User: Which surface of the target, a DUF3574 domain-containing protein from an Acidobacteriota bacterium, does this 92-residue minibinder cover?

Target: MLQPNSVKITMLFPLFANDRAPFPLETWKWWSRSIIAIGAYHEFFTRGEWEGQFEHHRCVTMILESDQQFEQVEAFLREAREKFGQQVMYLEAANVYFQLV

Starting binder: MSKSSEPISRSTFEKNGLTVEVIAYKEQYALRIRETSKPDKILFELFLQRDVNRTIILYMDAPGKGFKIIINLTDDSIDITILSEEEEEEEQ

Folding the sequences together gives this model.
Amino acid sequence: MLQPNSVKITMLFPLFANDRAPFPLETWKWWSRSIIAIGAYHEFFTRGEWEGQFEHHRCVTMILESDQQFEQVEAFLREAREKFGQQVMYLEAANVYFQLV
Amino acid sequence: MSKSSEPISRSTFEKNGLTVEVIAYKEQYALRIRETSKPDKILFELFLQRDVNRTIILYMDAPGKGFKIIINLTDDSIDITILSEEEEEEEQ
Repeated sequence: MLQPNSVKITMLFPLFANDRAPFPLETWKWWSRSIIAIGAYHEFFTRGEWEGQFEHHRCVTMILESDQQFEQVEAFLREAREKFGQQVMYLEAANVYFQLV
Repeated sequence: MSKSSEPISRSTFEKNGLTVEVIAYKEQYALRIRETSKPDKILFELFLQRDVNRTIILYMDAPGKGFKIIINLTDDSIDITILSEEEEEEEQ
């Protein structure tokens, strides 16, 4: 079994406001500038179901390179909670084996 | 199947007027957050597959102030920490 050597984080961002309206372009411009400044990431889009409603998210994963990068992520998510008008923002961290080949 | 829906374990932690509950089932976790004084009202609920050990961090503004909730999930434990905005500043 490979031993974990890295931390992977996963962040979830809603595609639509709670009233199903799209977020302003300026919100996504802020989002893009902010995430690029933190580090390299991968993204994908998901659709889930909650109480008979579909929810759509922009999912972002990063392999963390430093504690400073994690602090940047925390600050980013706290500001994102406000900008996306959410009561809760979700972050997941897991130990993984990561190797560039 | 009725036995697949029985909880394997349950962890509950109350602090700062919040109750955080994590229920482990065979294939998933159920995470619930509520105001301790309003047990019938769930503020946040999430179901997660049990596929890896992970830490879940929630940044929320309820009941009317900022909280950081940290949930560590391993094969044999569920550990819940609730930090208010003030408590986070003291840990720096």

Expert: It covers an exposed strand and the neighboring helix. The binder's fifth strand pairs with the target's backbone from Gln87 to Ala93, and its fourth strand adds side-chain contacts. All structures and binding effects here are model predictions, so experiments might show something different.

User: The first step changes the binder by Phe44Pro/Glu45Gln/Met60Phe/Lys68Met. Phe44 and Met60 rest on target Val88, Glu45 grazes Trp50, and Lys68 forms a salt bridge with Glu74. Is this a gain or a loss for binding?

Expert: Seemingly a large loss, with no reliable binding arrangement predicted. Proline may disrupt the fourth strand, but any of the substitutions could contribute.

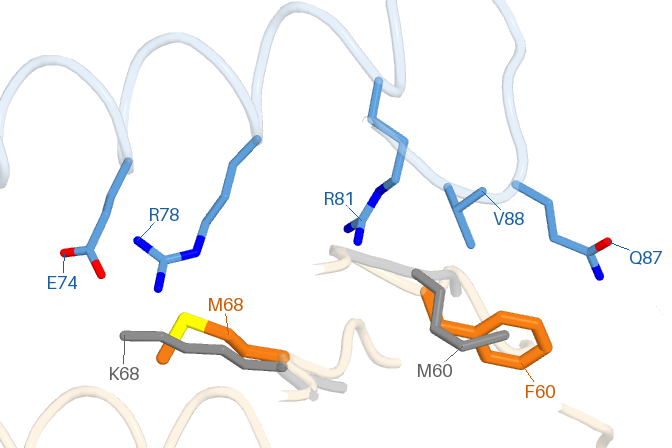
Met60Phe and Lys68Met near target Glu74 and Val88, with old side chains gray, new ones orange and target residues blue. The close-ups each come from a single predicted structure, whose polar contacts are dashed; the text goes by what most predictions agree on, which may be fewer bonds.

User: Ile57Leu alters a fifth-strand residue lying against target Phe70 and Leu91. Which binds more tightly, the variant or the running best?

Expert: They look equivalent in the predictions, so the starting design stays. Leucine, similarly sized and nonpolar, keeps both contacts and the backbone hydrogen bond to Leu91.

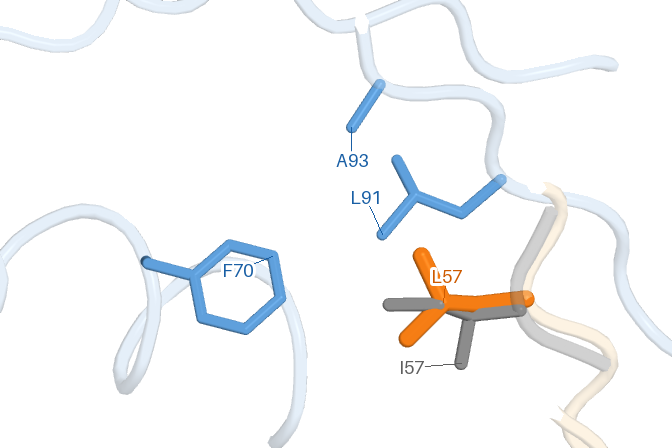
Ile57Leu beside target Phe70 and Leu91.

User: Binder Leu58 sits on target Val88 and Tyr90. Is Leu58Thr expected to increase affinity?

Expert: No, a large decrease is expected, and the binder's placement becomes uncertain. Threonine is probably too short and polar to cover this hydrophobic patch.

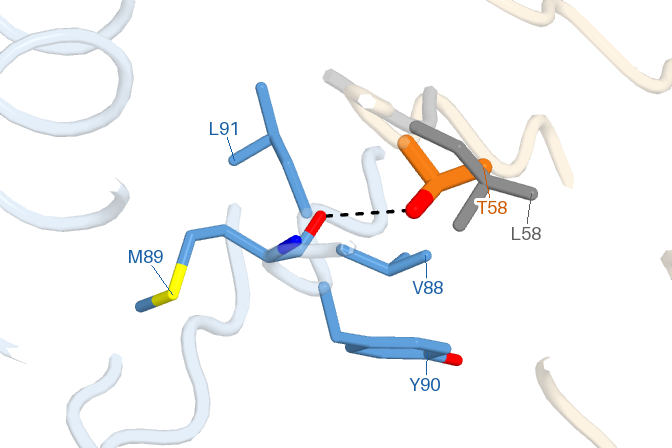
Leu58Thr beside target Val88 and Tyr90.

User: Binder Arg54 and Asp61 form salt bridges with target Glu92 and Arg81. Between them, Leu58 covers its patch and Tyr59 lies along the target helix, hydrogen-bonding to Glu74. Is Arg54Gly/Leu58Phe/Tyr59His/Asp61Asn a stronger binder?

Expert: No, it is predicted to be much weaker, with no dependable complex. Removing both charges while reshaping the packing may be too disruptive.

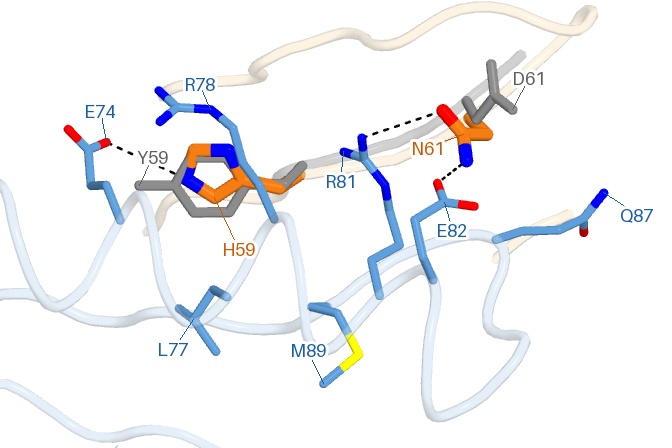
Tyr59His and Asp61Asn near target Glu74, Arg78 and Arg81.

User: Can Arg54Gly alone, which removes the side chain paired with target Glu92, out-bind the running best?

Expert: No, it falls far short in the predictions and cannot be placed reliably. Glycine offers neither packing nor charge, and its flexibility may loosen the strand.

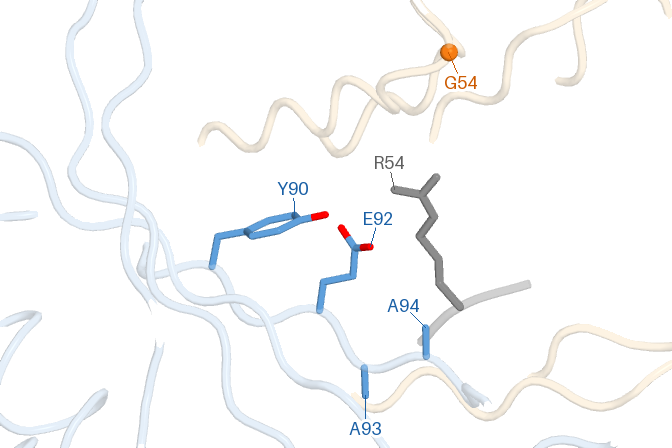
Arg54Gly, laid onto the earlier design's pose, near target Glu92.

User: Phe44Leu/Arg54Leu/Ile57Trp/Leu58Phe replaces residues touching target Phe70, Val88, Tyr90, Leu91 and Glu92. Does it reduce affinity?

Expert: Yes, predicted affinity drops sharply, and no convincing complex emerges. The larger rings may crowd the paired strands, though this step isolates no cause.

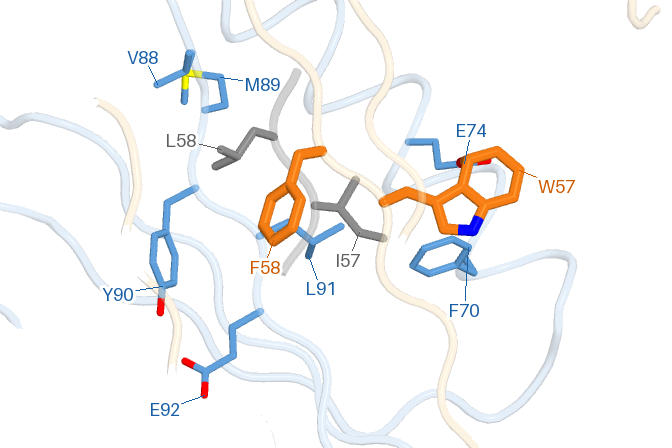
Ile57Trp and Leu58Phe near target Phe70, Val88 and Tyr90.

User: Binder Asp61 pairs with target Arg81 and bonds to the backbone of Gln87. Is Asp61Glu a gain or a loss?

Expert: A predicted gain, making it the running best. Glu61 still lies against Arg81 and adds a hydrogen bond to Gln87, although it loses the salt bridge and approaches the target's negative Glu82. Arg81 now engages binder Glu85 and the backbone of binder Met60, which may outweigh those costs.

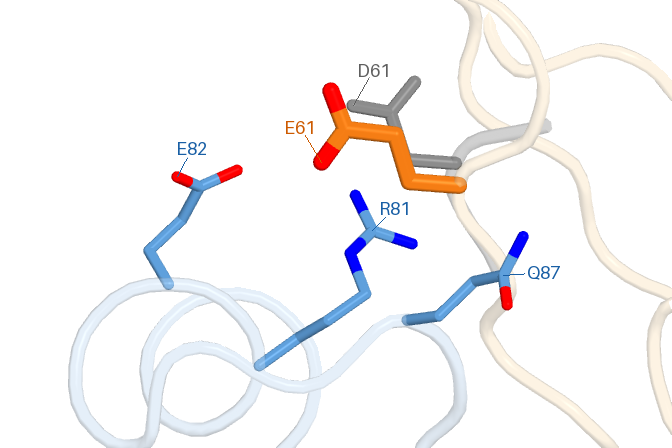
Asp61Glu beside target Arg81, Glu82 and Gln87.

User: Leu46, on the binder's fourth strand, touches target Tyr90. Which binds more tightly, Leu46Arg or the running best?

Expert: The variant is predicted to, so Arg46 is carried forward with Glu61. Arginine keeps the packing and adds a hydrogen bond to Tyr90, which binder Phe44 now also reaches. A long chain with a polar tip plausibly suits both tyrosine's ring and its hydroxyl.

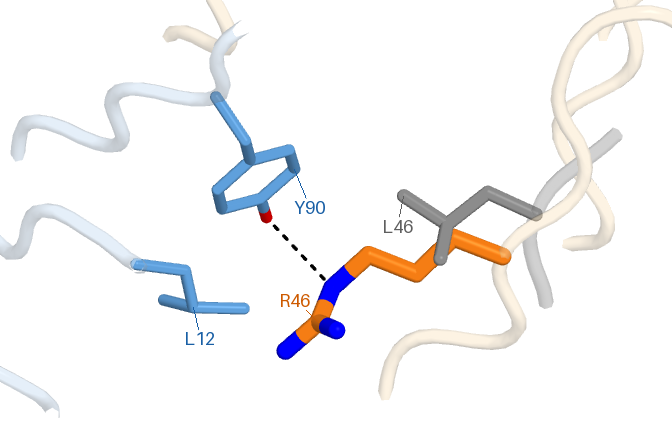
Leu46Arg near target Leu12 and Tyr90.

User: Is Leu58Phe by itself, over target Val88 and Tyr90, expected to increase affinity?

Expert: No, a large decrease is expected. The ring keeps both partners, and new contacts appear with target Trp50 and Leu12. However, binder Tyr59 loses its packing against Met89, and binder Met60 its backbone bond to Arg81, suggesting that the bulk displaces the strand.

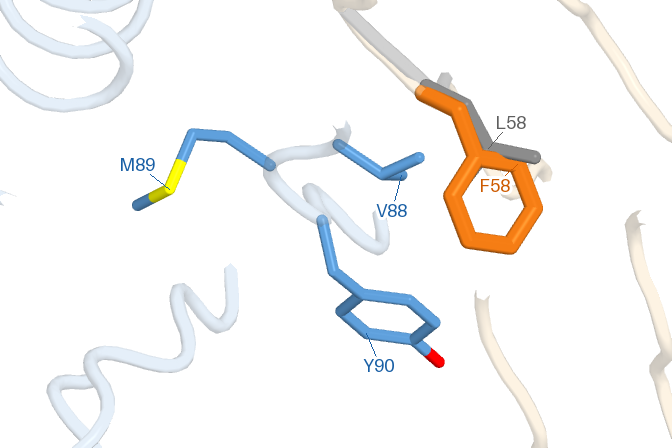
Leu58Phe beside target Val88, Met89 and Tyr90.

User: Binder Phe44 touches target Val88 and Tyr90, Thr55 pairs with Ala93's backbone, Tyr59 bonds to Glu74, and Glu61 meets Arg81. Is Phe44Tyr/Thr55Pro/Tyr59Phe/Glu61Arg a stronger binder?

Expert: No, it is modelled as far weaker. Pro55 keeps a backbone bond, but Phe59 cannot hydrogen-bond to Glu74, and target Tyr90 loses its contact with position 44 and its bond to binder Arg46. Arg61 pairs with target Glu82 while sitting near positive Arg81. Lost bonds and repulsion could both matter.

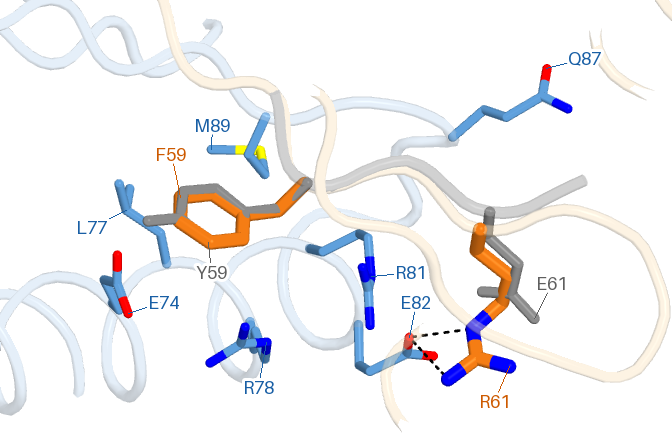
Tyr59Phe and Glu61Arg near target Glu74, Arg81 and Glu82.

User: Binder loop residue Ile42 touches target Trp50, Leu43 grazes Gln87, Ile56 spans Tyr90 and Glu92, and Lys68 pairs with Glu74. Can Ile42Met/Leu43Asn/Ile56Tyr/Lys68Gln out-bind the running best?

Expert: No, it is predicted to fall far short. Packing against Trp50 is lost, binder Tyr56 and Phe44 miss Tyr90, and Gln68 replaces the salt bridge with a hydrogen bond. Poorer coverage of the target's aromatic rings is a plausible contributor.

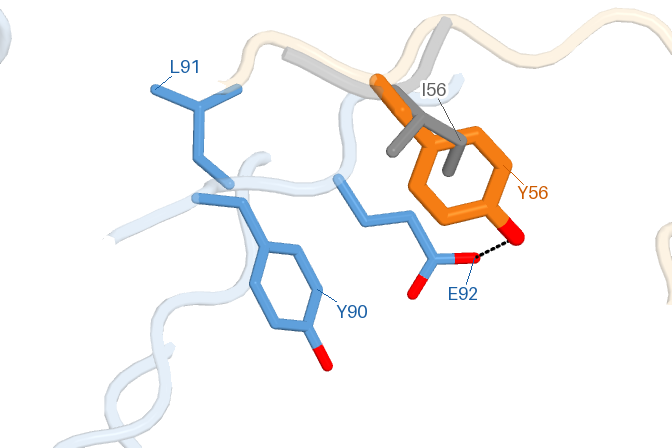
Ile56Tyr beside target Tyr90 and Glu92.

User: Lys3 lies in a binder loop without lasting target contact. Does Lys3Glu reduce affinity?

Expert: No, computed affinity seems steady, and Lys3 stays. Glutamate is likewise unengaged, although binder Leu43 settles against target Gln87.

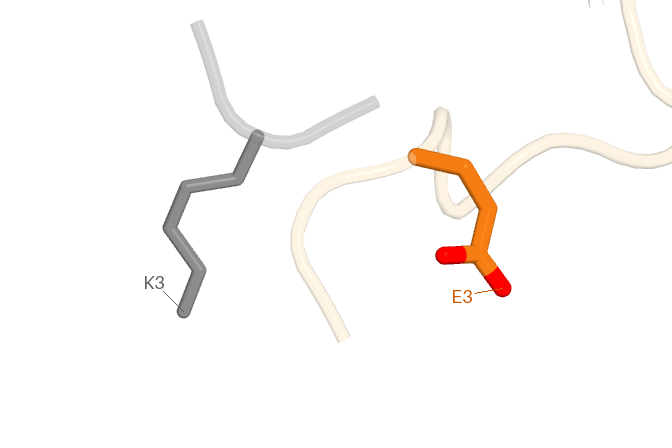
Lys3Glu, with the old binder laid onto the new pose and no target residue close enough to draw.

User: Binder Arg46 bonds to target Tyr90, Thr55 to Ala93, Tyr59 to Glu74 and Glu61 to Gln87. Is Arg46Met/Thr55Lys/Tyr59Met/Glu61Asn a gain or a loss?

Expert: A predicted loss. Backbone pairing survives, and Asn61 hydrogen-bonds to target Arg81 and Glu82. But the bonds to Tyr90 and Glu74 disappear, and Met59 misses target Leu77 and Leu91, which tyrosine reached. Those losses probably outweigh the additions.

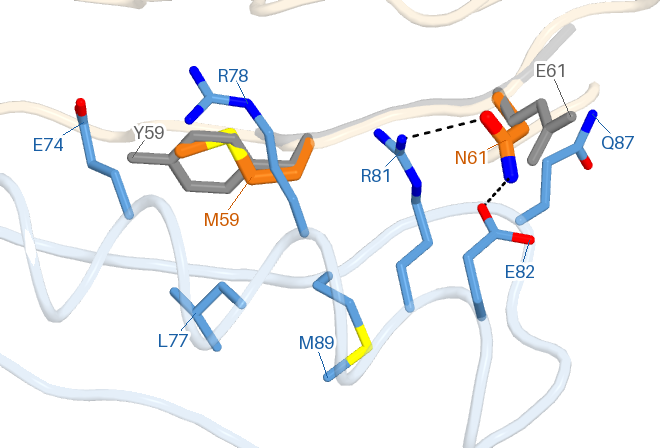
Tyr59Met and Glu61Asn near target Glu74, Leu77, Arg81 and Glu82.

User: Arg46Met/Ile57Leu/Tyr59Lys/Glu61Gln changes residues contacting the target's Tyr90, Leu91 and helix. Which binds more tightly, this or the running best?

Expert: The running best, by a wide predicted margin. The variant finds no trustworthy placement, perhaps partly because lysine brings a charge to where a ring met the target's leucines.

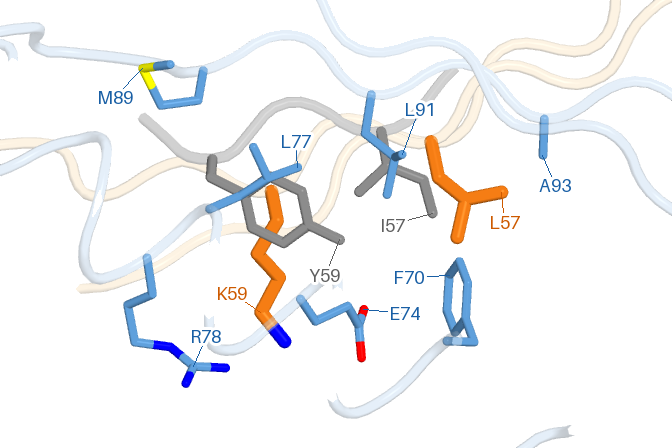
Tyr59Lys and Ile57Leu near target Phe70, Leu77 and Leu91.

User: Binder loop residue Asn53 skims target Ala94, Ile56 and Leu58 flank Tyr90, and Glu61 meets Arg81. Is Asn53Asp/Ile56Ala/Leu58Phe/Glu61Asp expected to increase affinity?

Expert: No, a large decrease is expected. Asp61 regains its salt bridge, but Ala56 misses target Glu92, and binder Arg46 and Met60 lose their hydrogen bonds to the target. Leu58Phe was very costly alone and may explain much of this.

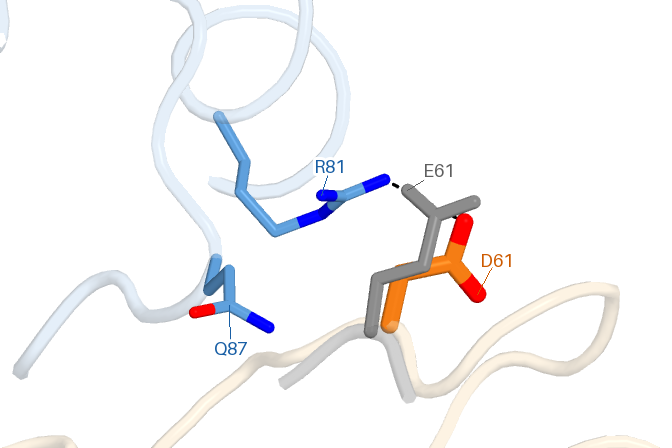
Glu61Asp beside target Arg81 and Gln87.

User: Binder Val52 has no regular target partner, Arg54 pairs with target Glu92, Met60 rests on Val88, and Ala62 brushes Gln87. Is Val52Gly/Arg54Val/Met60Val/Ala62Asn a stronger binder?

Expert: Yes, it is predicted to be stronger and becomes the running best. Both valines keep the packing, despite the lost salt bridge, and binder Arg46 reaches target Leu12. Gly52 and Asn62 add no contacts. Valine favors strands, which might explain why position 54 accepts it but not glycine, though no single substitution can be credited.

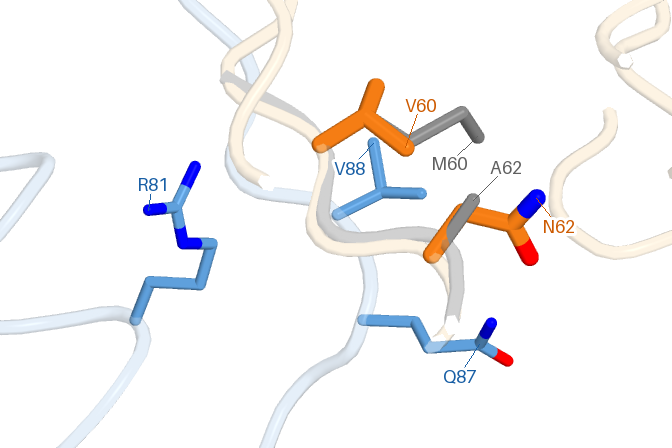
Met60Val and Ala62Asn near target Arg81, Gln87 and Val88.

User: Binder Ser4 is in a loop that does not steadily engage the target. Can Ser4Asn out-bind the running best?

Expert: No, the prediction is a tie, so Ser4 stays. Asparagine finds no stable partner either.

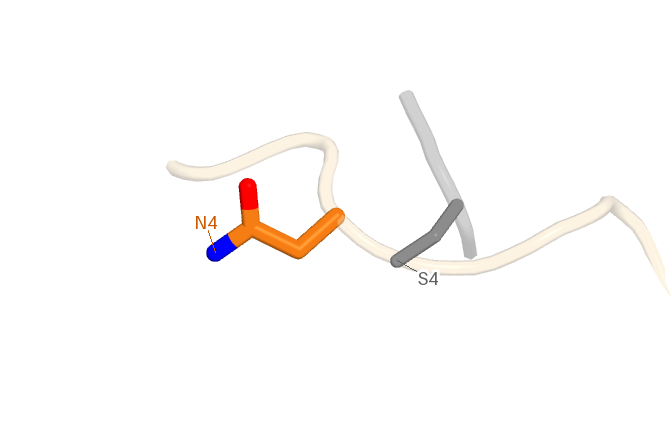
Ser4Asn, with the old binder laid onto the new pose and no target residue close enough to draw.

User: Binder Phe47, on the fourth strand, initially touched target Trp50 but now lacks a steady contact. Does Phe47Tyr reduce affinity?

Expert: No, modelled affinity holds steady, and Phe47 stays. The added hydroxyl apparently has nothing on the target to engage.

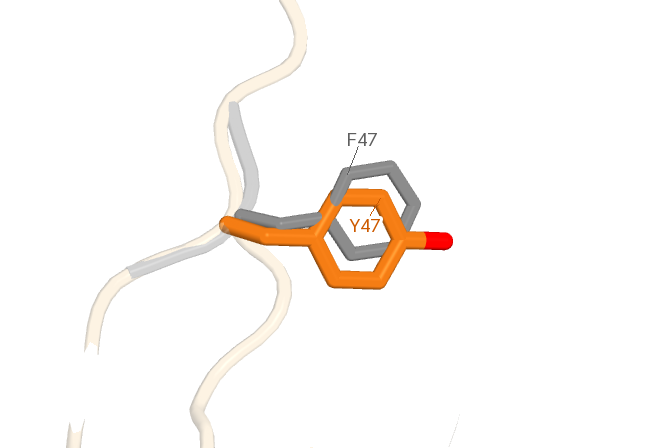
Phe47Tyr, with no target residue close enough to draw.

User: Which design is best overall, and what does this target want?

Expert: The best carries Leu46Arg/Val52Gly/Arg54Val/Met60Val/Asp61Glu/Ala62Asn. It is predicted to bind far better than the start, with a confidently modelled interface.

Final binder: MSKSSEPISRSTFEKNGLTVEVIAYKEQYALRIRETSKPDKILFERFLQRDGNVTIILYVENPGKGFKIIINLTDDSIDITILSEEEEEEEQ

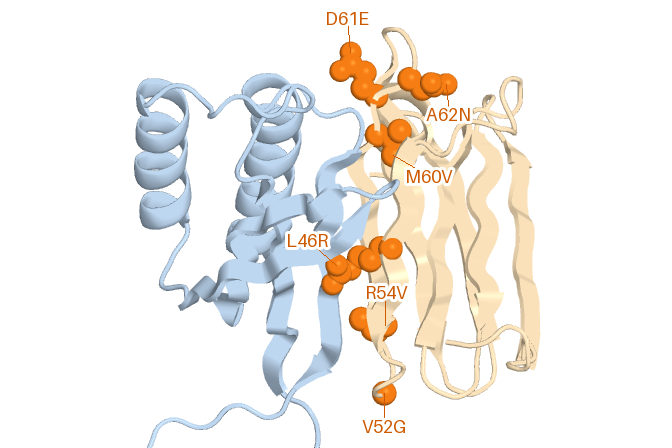
The final complex, with the target pale blue, the binder pale orange and side chains that differ from the start as orange spheres.

The predictions favor a binder strand, positions 54 to 61, paired with the target's exposed backbone. On one face, nonpolar Val54, Ile56, Leu58 and Val60 cover target Glu92, Tyr90 and Val88. On the other, isoleucine or leucine at 57 meets target Phe70 and Leu91, while Tyr59 offers the helix a ring and a hydroxyl.

Around that core, they favor glutamate over aspartate at binder position 61, and arginine at 46 to pack against and bond with target Tyr90. Binder Lys68, Glu85 and Glu88 complement the helix's charges, though their separate value is untested. The predictions argue against threonine or phenylalanine at 58 and glycine at 54. They also suggest keeping Tyr59, less certainly, since it is only ever replaced alongside other substitutions.